# Antibody variants against the phage gp6-like head-tail connector protein

Target, the phage gp6-like head-tail connector protein: MAEFVTAADAREQLRIDSGADDGWLAIWIPAVSASVAAWLKQEWRLYVLLRDSNGDLVRDSAGIPLPAEDSNGALILHPSVIAATLLELASQYRYREGEGDNVVPADAGHGYVLSRAATAQLAPLRRTTVA

Starting antibody Fv, with the heavy and light chains each numbered sequentially: VH: QVQLVQSGAEVKKPGASVKVSCKASGYTFTMSADHWVRQAPGQGLEWMGRIGGTDGDTKYAPRLQDRVTMTRDTSTSTVYMELSSLRSEDTAVYYCARHENPVGVKKDYWGQGTTVTVSS VL: DVVMTQSPLSLPVTLGQPASISCKSSQSLVNSVGITFLNWFQQRPGQSPRRLIYEASNRASGVPDRFSGSGSGTDFTLKISRVEAEDVGVYYCMQSRPAPSTFGQGTRLEIK

A model of the two together, with the target as the first chain:
Amino acid sequence: MAEFVTAADAREQLRIDSGADDGWLAIWIPAVSASVAAWLKQEWRLYVLLRDSNGDLVRDSAGIPLPAEDSNGALILHPSVIAATLLELASQYRYREGEGDNVVPADAGHGYVLSRAATAQLAPLRRTTVA
Amino acid sequence: QVQLVQSGAEVKKPGASVKVSCKASGYTFTMSADHWVRQAPGQGLEWMGRIGGTDGDTKYAPRLQDRVTMTRDTSTSTVYMELSSLRSEDTAVYYCARHENPVGVKKDYWGQGTTVTVSS
Amino acid sequence: DVVMTQSPLSLPVTLGQPASISCKSSQSLVNSVGITFLNWFQQRPGQSPRRLIYEASNRASGVPDRFSGSGSGTDFTLKISRVEAEDVGVYYCMQSRPAPSTFGQGTRLEIK
């Protein structure tokens, strides 16, 4: 299961004390990551994409954009994916005491809508298509 | 902190195969590139290949390409390197190394090494 | 394959003194956008290797600032400004593109 942020990064961004809410983070980091991935529909949209010397996307034989590698072969998660994940975690963390009012979380990655802040970060990534 | 734990030492005869495992504690393979590097006794480092990266596939050193296979099992967070048709010159310590780049912070982890001895 | 040539292969150094290791590649390691695919590794006696430098000059996380890398194109240098006892080991340069990745022969650093 994909996790787009570490617990340490989430704690720093959400101002969660060391050791607090371990169970919540263990559930919600993968759940939010899965929801972000699902919203983008295409796994390759998660990554910084490979471009040639003209600035054009490099594609496989099916026209699918290829992700870029860092200098040692790792893929680079798009900064907007990370930002969206953190924003959504913040939204869910704020509502955790009020769960049961207007939002009942379904299974991880099913049946709930990402916040407007999260989708605003992700929307530009949807514009890249298969050729 | 991520640790890479490799399988134990192996003694093999020429012509056999060996499969070395490398288990990562606690984290996913989504963004990583996992490399295998070996070191014969008293010698330098030799890159064998990697799994992961742009096409999500393997790249092997040409000298080993017809004998080496690298695979991932994401359910157990384990990477495997299998080397077939072993020769005495394959006697070495085999290291797995994981490279990750979560948003501008490059991380490298190395396994403890697995000694493979090929003797007749 | 890209050949990586290190010099010296053996480097005795007095504690507190600087050390310098050279690495030369058989072809340019710089791509069209200016990224240099040169790395430096340290292997202490009995230990696994660890990365010191990536992209020719960037220190990896946790590496002391007495280590520095420089160079471009085909000629690269690792410097240790003040050698400490813990710096004993073998140092390797490595190019990470094009495949296959290749290491230099190693430079054994010893304290005199």

All structures and binding outcomes here are computed predictions, and none has been measured in the laboratory.

1. The first mutant is heavy V103G, which removes a CDR-H3 side chain that rests against Ile82, in a helix of the target. Computed binding goes up sharply, and this becomes the working design. Heavy Gly103 and Asn101 now form main-chain hydrogen bonds with the backbone of target Leu77, while heavy Asn101 also meets target Ile76 and heavy Ala33 meets target Ala74. The valine probably holds CDR-H3 away from the target, whereas glycine, being small and flexible, lets the backbones come close enough to pair.

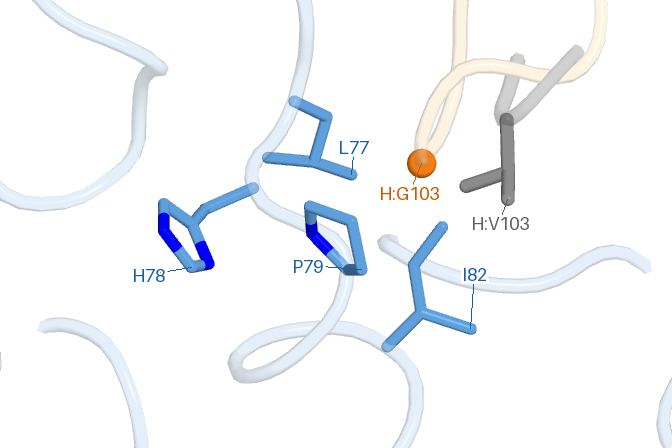
Heavy V103G, with the old side chain in gray, the new residue in orange, and target Leu77, His78, Pro79 and Ile82 in blue. Dashes in these pictures mark polar contacts in a single prediction; the discussion ignores those that don't recur across predictions.

2. Light E55S shortens a CDR-L2 glutamate that lies against target Ser71 and hydrogen-bonds to it. The mutant is a much poorer predicted binder and is set aside. No reliable model of its complex emerges, so there are no new contacts to inspect. Serine can hydrogen-bond too, but it lacks the charge and is probably too short to reach the same partner.

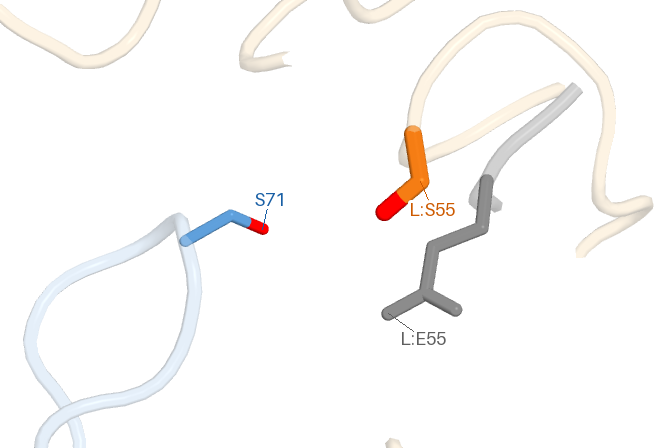
Light E55S beside target Ser71.

3. Heavy K106P/light V33E changes both chains. Heavy Lys106, in CDR-H3, forms a salt bridge with target Asp70 and a hydrogen bond with target Ser71, while light Val33, in CDR-L1, has no lasting contact. The pair gives a better predicted binder, and both mutations join the working design. Heavy Pro106 only grazes target Asp70, and light Glu33 finds no steady partner. Heavy Ala33 also leaves target Ala74, and heavy Thr54 gives up hydrogen bonds to target Pro67 and Glu69, so the contacts do not explain the gain. Proline may stiffen CDR-H3 in a useful shape, but the two mutations cannot be separated here.

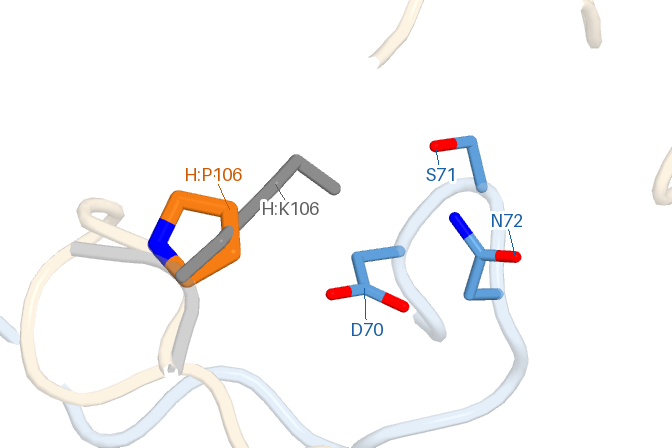
Heavy K106P with target Asp70, Ser71 and Asn72.

4. Next comes heavy M31Y/H99T. Heavy Met31, in CDR-H1, sits against target Tyr47 and Leu77 and pairs its backbone with target Leu75. Heavy His99, in CDR-H3, hydrogen-bonds to target Asp70 and fits against target Asp70, Asn72 and Ala74. Computed binding goes down, and neither mutation is kept. The tyrosine retains target Tyr47 and the backbone bond, but its packing shifts from target Leu77 to Leu75. The threonine reaches only target Asn72, and light Asn39 and Glu55 lose their hydrogen bonds to the target. A looser hold on the target loop around Asp70 is a plausible cause, though either mutation could contribute.

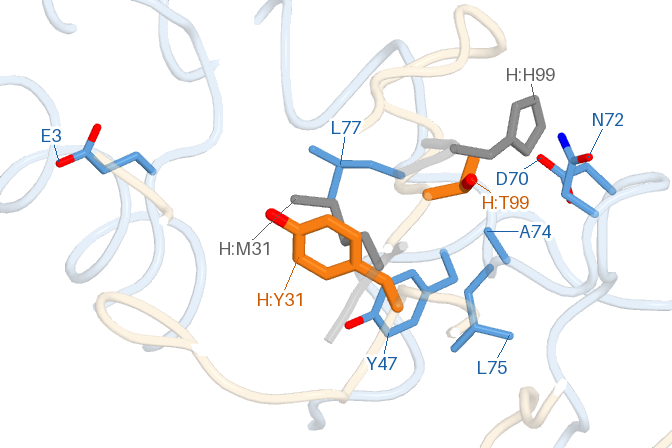
Heavy M31Y/H99T among target residues including Tyr47, Asp70, Asn72, Leu75 and Leu77.

5. Heavy T54D places a carboxylate in CDR-H2, where the threonine now only brushes target Leu75. The result is a far poorer predicted binder, so the threonine stays. Aspartate makes the same faint contact, but CDR-H1 rearranges: heavy Met31 moves from target Leu77 to Leu75, heavy Phe29 takes up target Leu77, and heavy Thr28 leaves target Ala2. Charge repulsion may be responsible, since this position hydrogen-bonds to target Glu69 in the starting complex.

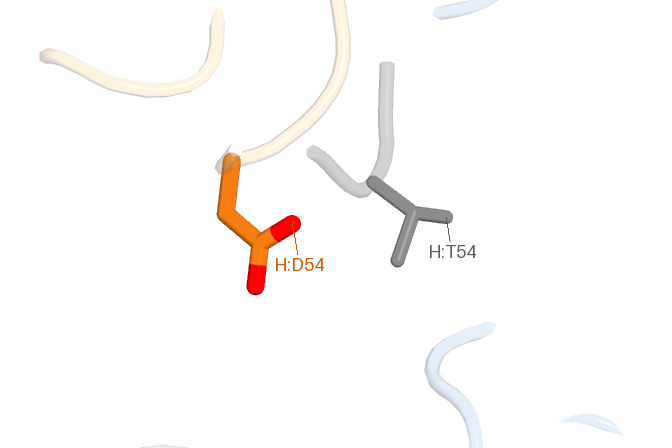
Close-up of heavy T54D.

6. Heavy N101W puts an indole in CDR-H3. The asparagine it replaces hydrogen-bonds to target Asp70, lies against that residue and target Ile76, and pairs its backbone with target Leu77. Computed binding falls steeply, and the mutation is dropped. The antibody can no longer be placed on the target with confidence. Tryptophan is probably too bulky for a spot where the backbones approach so closely, and is unlikely to reproduce the amide's bond to target Asp70.

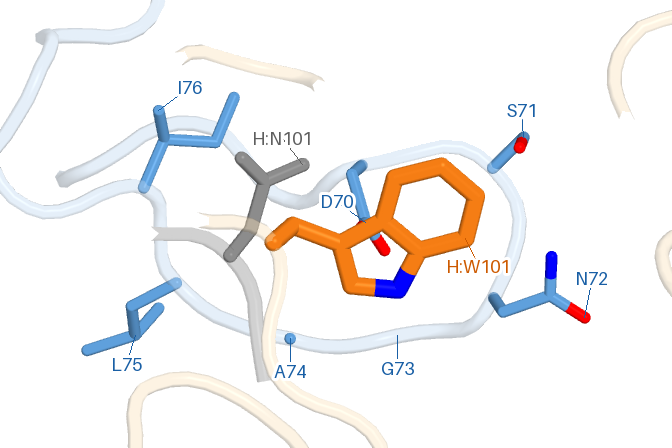
Heavy N101W alongside the target stretch from Asp70 to Ile76.

7. Heavy Y27F/light S96F introduces a phenylalanine into each chain. Heavy Tyr27, in CDR-H1, is in marginal contact with target Glu3, and light Ser96, in CDR-L3, hydrogen-bonds to the backbone of target Ser71. This is a poorer predicted binder, and the working design stands. Heavy Phe27 settles against target Glu3, light Phe96 covers target Ser71, Asn72 and Gly73, and light Arg97 gains a salt bridge to target Glu69. However, the serine's hydrogen bond is gone, as is the one from heavy His35 to the backbone of target Asn72. The added packing seems not to repay the lost polar bonds, although neither mutation is tested alone.

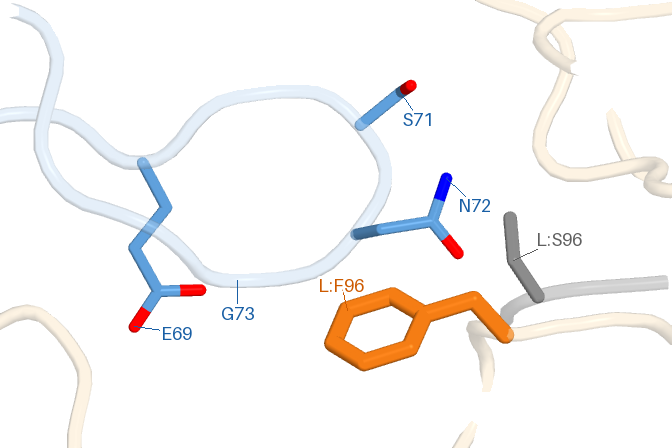
Light S96F with target Glu69, Ser71, Asn72 and Gly73.

8. Heavy T30K lengthens a CDR-H1 residue that skims target Glu43, Tyr47 and Leu75. Computed binding is essentially unchanged, and the working design keeps its threonine. Lysine touches the same residues just as lightly and forms no salt bridge with target Glu43. Elsewhere, heavy Thr54 recovers hydrogen bonds to target Pro67 and Glu69, to no evident benefit. Heavy position 30 probably lies at the rim, where a long side chain can point into solvent.

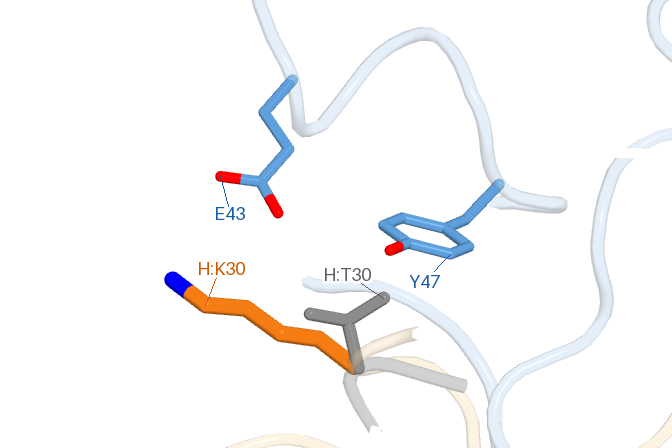
Heavy T30K near target Glu43 and Tyr47.

9. Heavy H99K substitutes a flexible, charged side chain for the imidazole that bonds to target Asp70 and nestles against target Asn72 and Ala74. Computed binding drops a long way, so the histidine remains. The mutant yields no trustworthy bound structure. Although lysine might seem a natural partner for an aspartate, this site appears to depend on the ring's compact shape and hydrogen-bond geometry, which charge alone cannot supply.

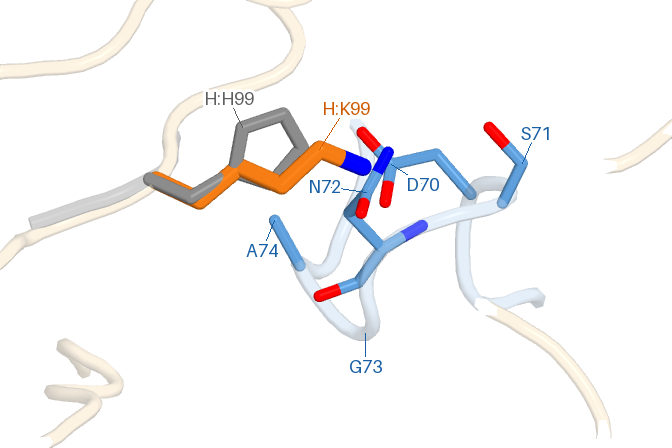
Heavy H99K alongside the target stretch from Asp70 to Ala74.

10. Heavy G103A adds a methyl group to the glycine whose backbone pairs with target Leu77. It makes a much poorer predicted binder and is not carried forward. Alanine only brushes target Ile82, and both it and heavy Asn101 lack the backbone bonds to target Leu77. A new bond from light Arg97 to the backbone of target Asp70 does not compensate. The pairing is absent with valine too, which suggests that even a small side chain obstructs the approach or disfavors the necessary backbone conformation.

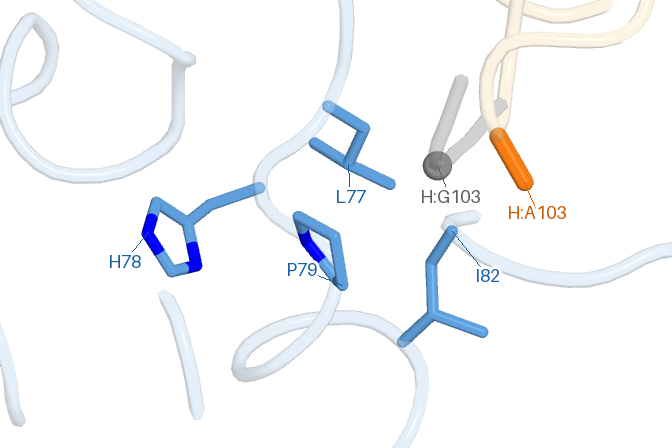
Heavy G103A with target Leu77, His78, Pro79 and Ile82.

11. Light E55Y puts an aromatic ring in place of the glutamate that touches and hydrogen-bonds to target Ser71. Computed binding goes down, and the glutamate is retained. Tyrosine makes no stable contact, light Asn39 and Arg51 lose their bonds to target Asn72, and heavy His99 leaves target Ala74. New contacts appear, including a backbone bond between heavy Gly53 and target Gly73, but they seem insufficient. Taken with the serine mutant, this suggests that glutamate has the reach and polarity to help seat the target loop against the light chain.

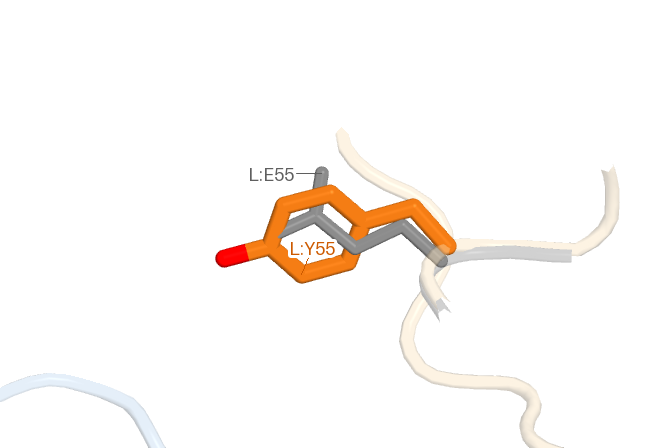
Close-up of light E55Y.

12. Heavy N101R/P106K brings two positive charges into CDR-H3. Heavy Asn101 engages target Asp70, Ile76 and Leu77, whereas heavy Pro106 scarcely reaches target Asp70. The mutant is a far poorer predicted binder, and both mutations are discarded. Its placement on the target is too uncertain to assign contacts. Earlier designs dock with heavy Lys106, and tryptophan at heavy 101 also disrupts the complex, so the large arginine is the likelier cause, though this mutant does not isolate it.

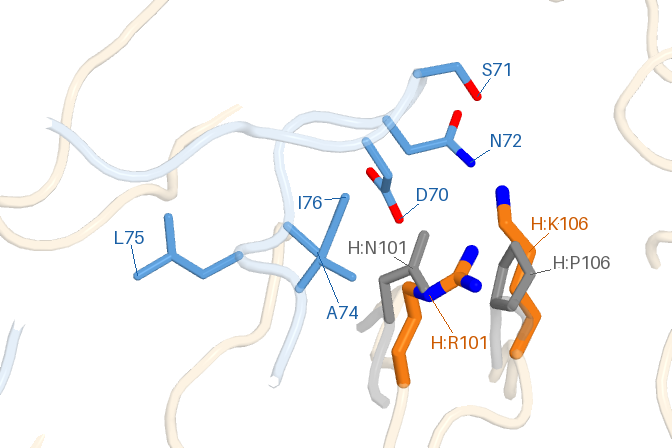
Heavy N101R/P106K with target Asp70, Ser71, Asn72, Ala74, Leu75 and Ile76.

13. Heavy K107N neutralizes a CDR-H3 lysine that makes glancing contact with Asp9, in a helix of the target. Computed binding goes down by a wide margin, leaving the working design as it is. Asparagine has no persistent contact, and heavy Thr28 comes away from target Ala2. These small changes hardly account for so large an effect. The lysine may offer longer-range attraction to an acidic surface, or help shape its own loop.

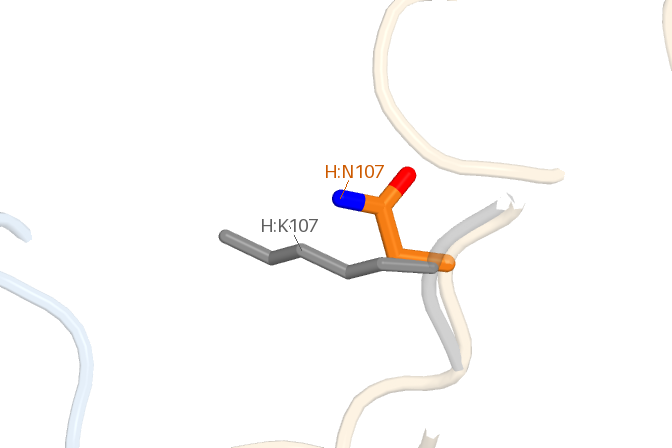
Close-up of heavy K107N.

14. Heavy H99N tries an amide in place of the histidine that contacts target Asp70, Asn72 and Ala74. A much poorer predicted binder results, and the mutation is not kept. Asparagine loses target Asp70 altogether and only grazes target Asn72 and Ala74. CDR-H1 shifts much as it does with heavy T54D, with heavy Phe29 moving onto target Phe4 and Leu77. Asparagine can mimic some of histidine's hydrogen bonding, but here it is probably too small to fill the site.

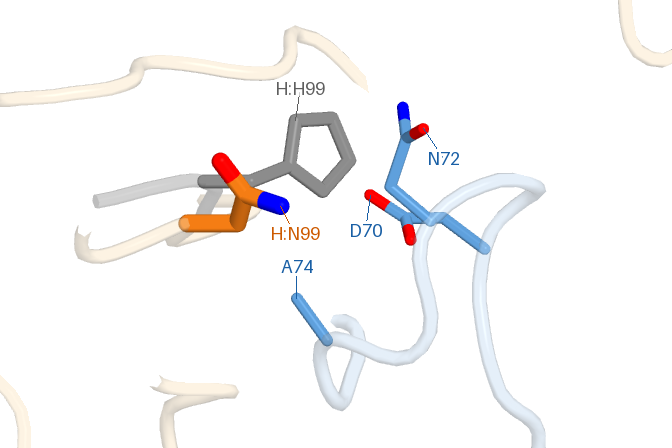
Heavy H99N with target Asp70, Asn72 and Ala74.

The best design of the series is mutant 3, which carries heavy V103G/heavy K106P/light V33E. It is a much better predicted binder than the starting antibody, and its interface is modelled with moderate confidence.

Final sequence: VH: QVQLVQSGAEVKKPGASVKVSCKASGYTFTMSADHWVRQAPGQGLEWMGRIGGTDGDTKYAPRLQDRVTMTRDTSTSTVYMELSSLRSEDTAVYYCARHENPGGVPKDYWGQGTTVTVSS VL: DVVMTQSPLSLPVTLGQPASISCKSSQSLVNSEGITFLNWFQQRPGQSPRRLIYEASNRASGVPDRFSGSGSGTDFTLKISRVEAEDVGVYYCMQSRPAPSTFGQGTRLEIK

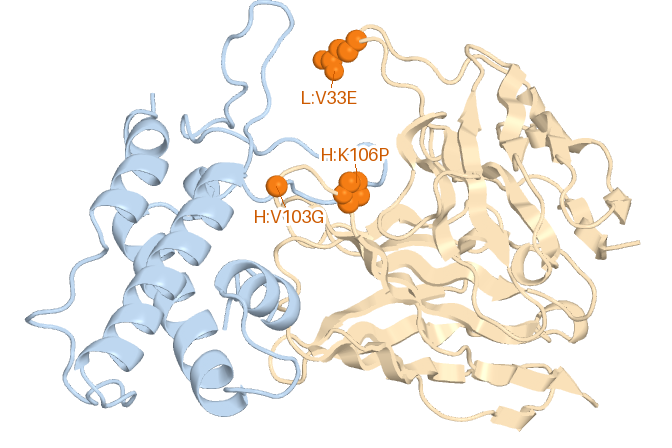
The whole final complex, with the target in pale blue, the antibody in pale orange and the side chains that differ from the start as orange spheres.

The predictions favor an antibody that grips the target loop from Asp70 to Leu77 through closely fitted hydrogen bonds. In CDR-H3, that means glycine at heavy 103 to allow backbone pairing with target Leu77, and a compact asparagine at heavy 101 and a histidine ring at heavy 99 to engage target Asp70. Glutamate is preferred at light 55, facing target Ser71. Light Phe37, Asn39, Arg51 and Ser96 and heavy His35 complete the cradle around target Ser71 and Asn72, while heavy Met31 supplies hydrophobic contact with target Tyr47 and Leu77.

For less clear reasons, the predictions also favor lysine at heavy 107 and the combination of heavy Pro106 with light Glu33, while heavy 30 accepts either threonine or lysine. They argue against a side chain at heavy 103, bulk at heavy 101, aspartate at heavy 54, and replacing heavy His99 or light Glu55. Extra aromatic packing brings no predicted advantage here when it comes at the cost of hydrogen bonds to the target loop.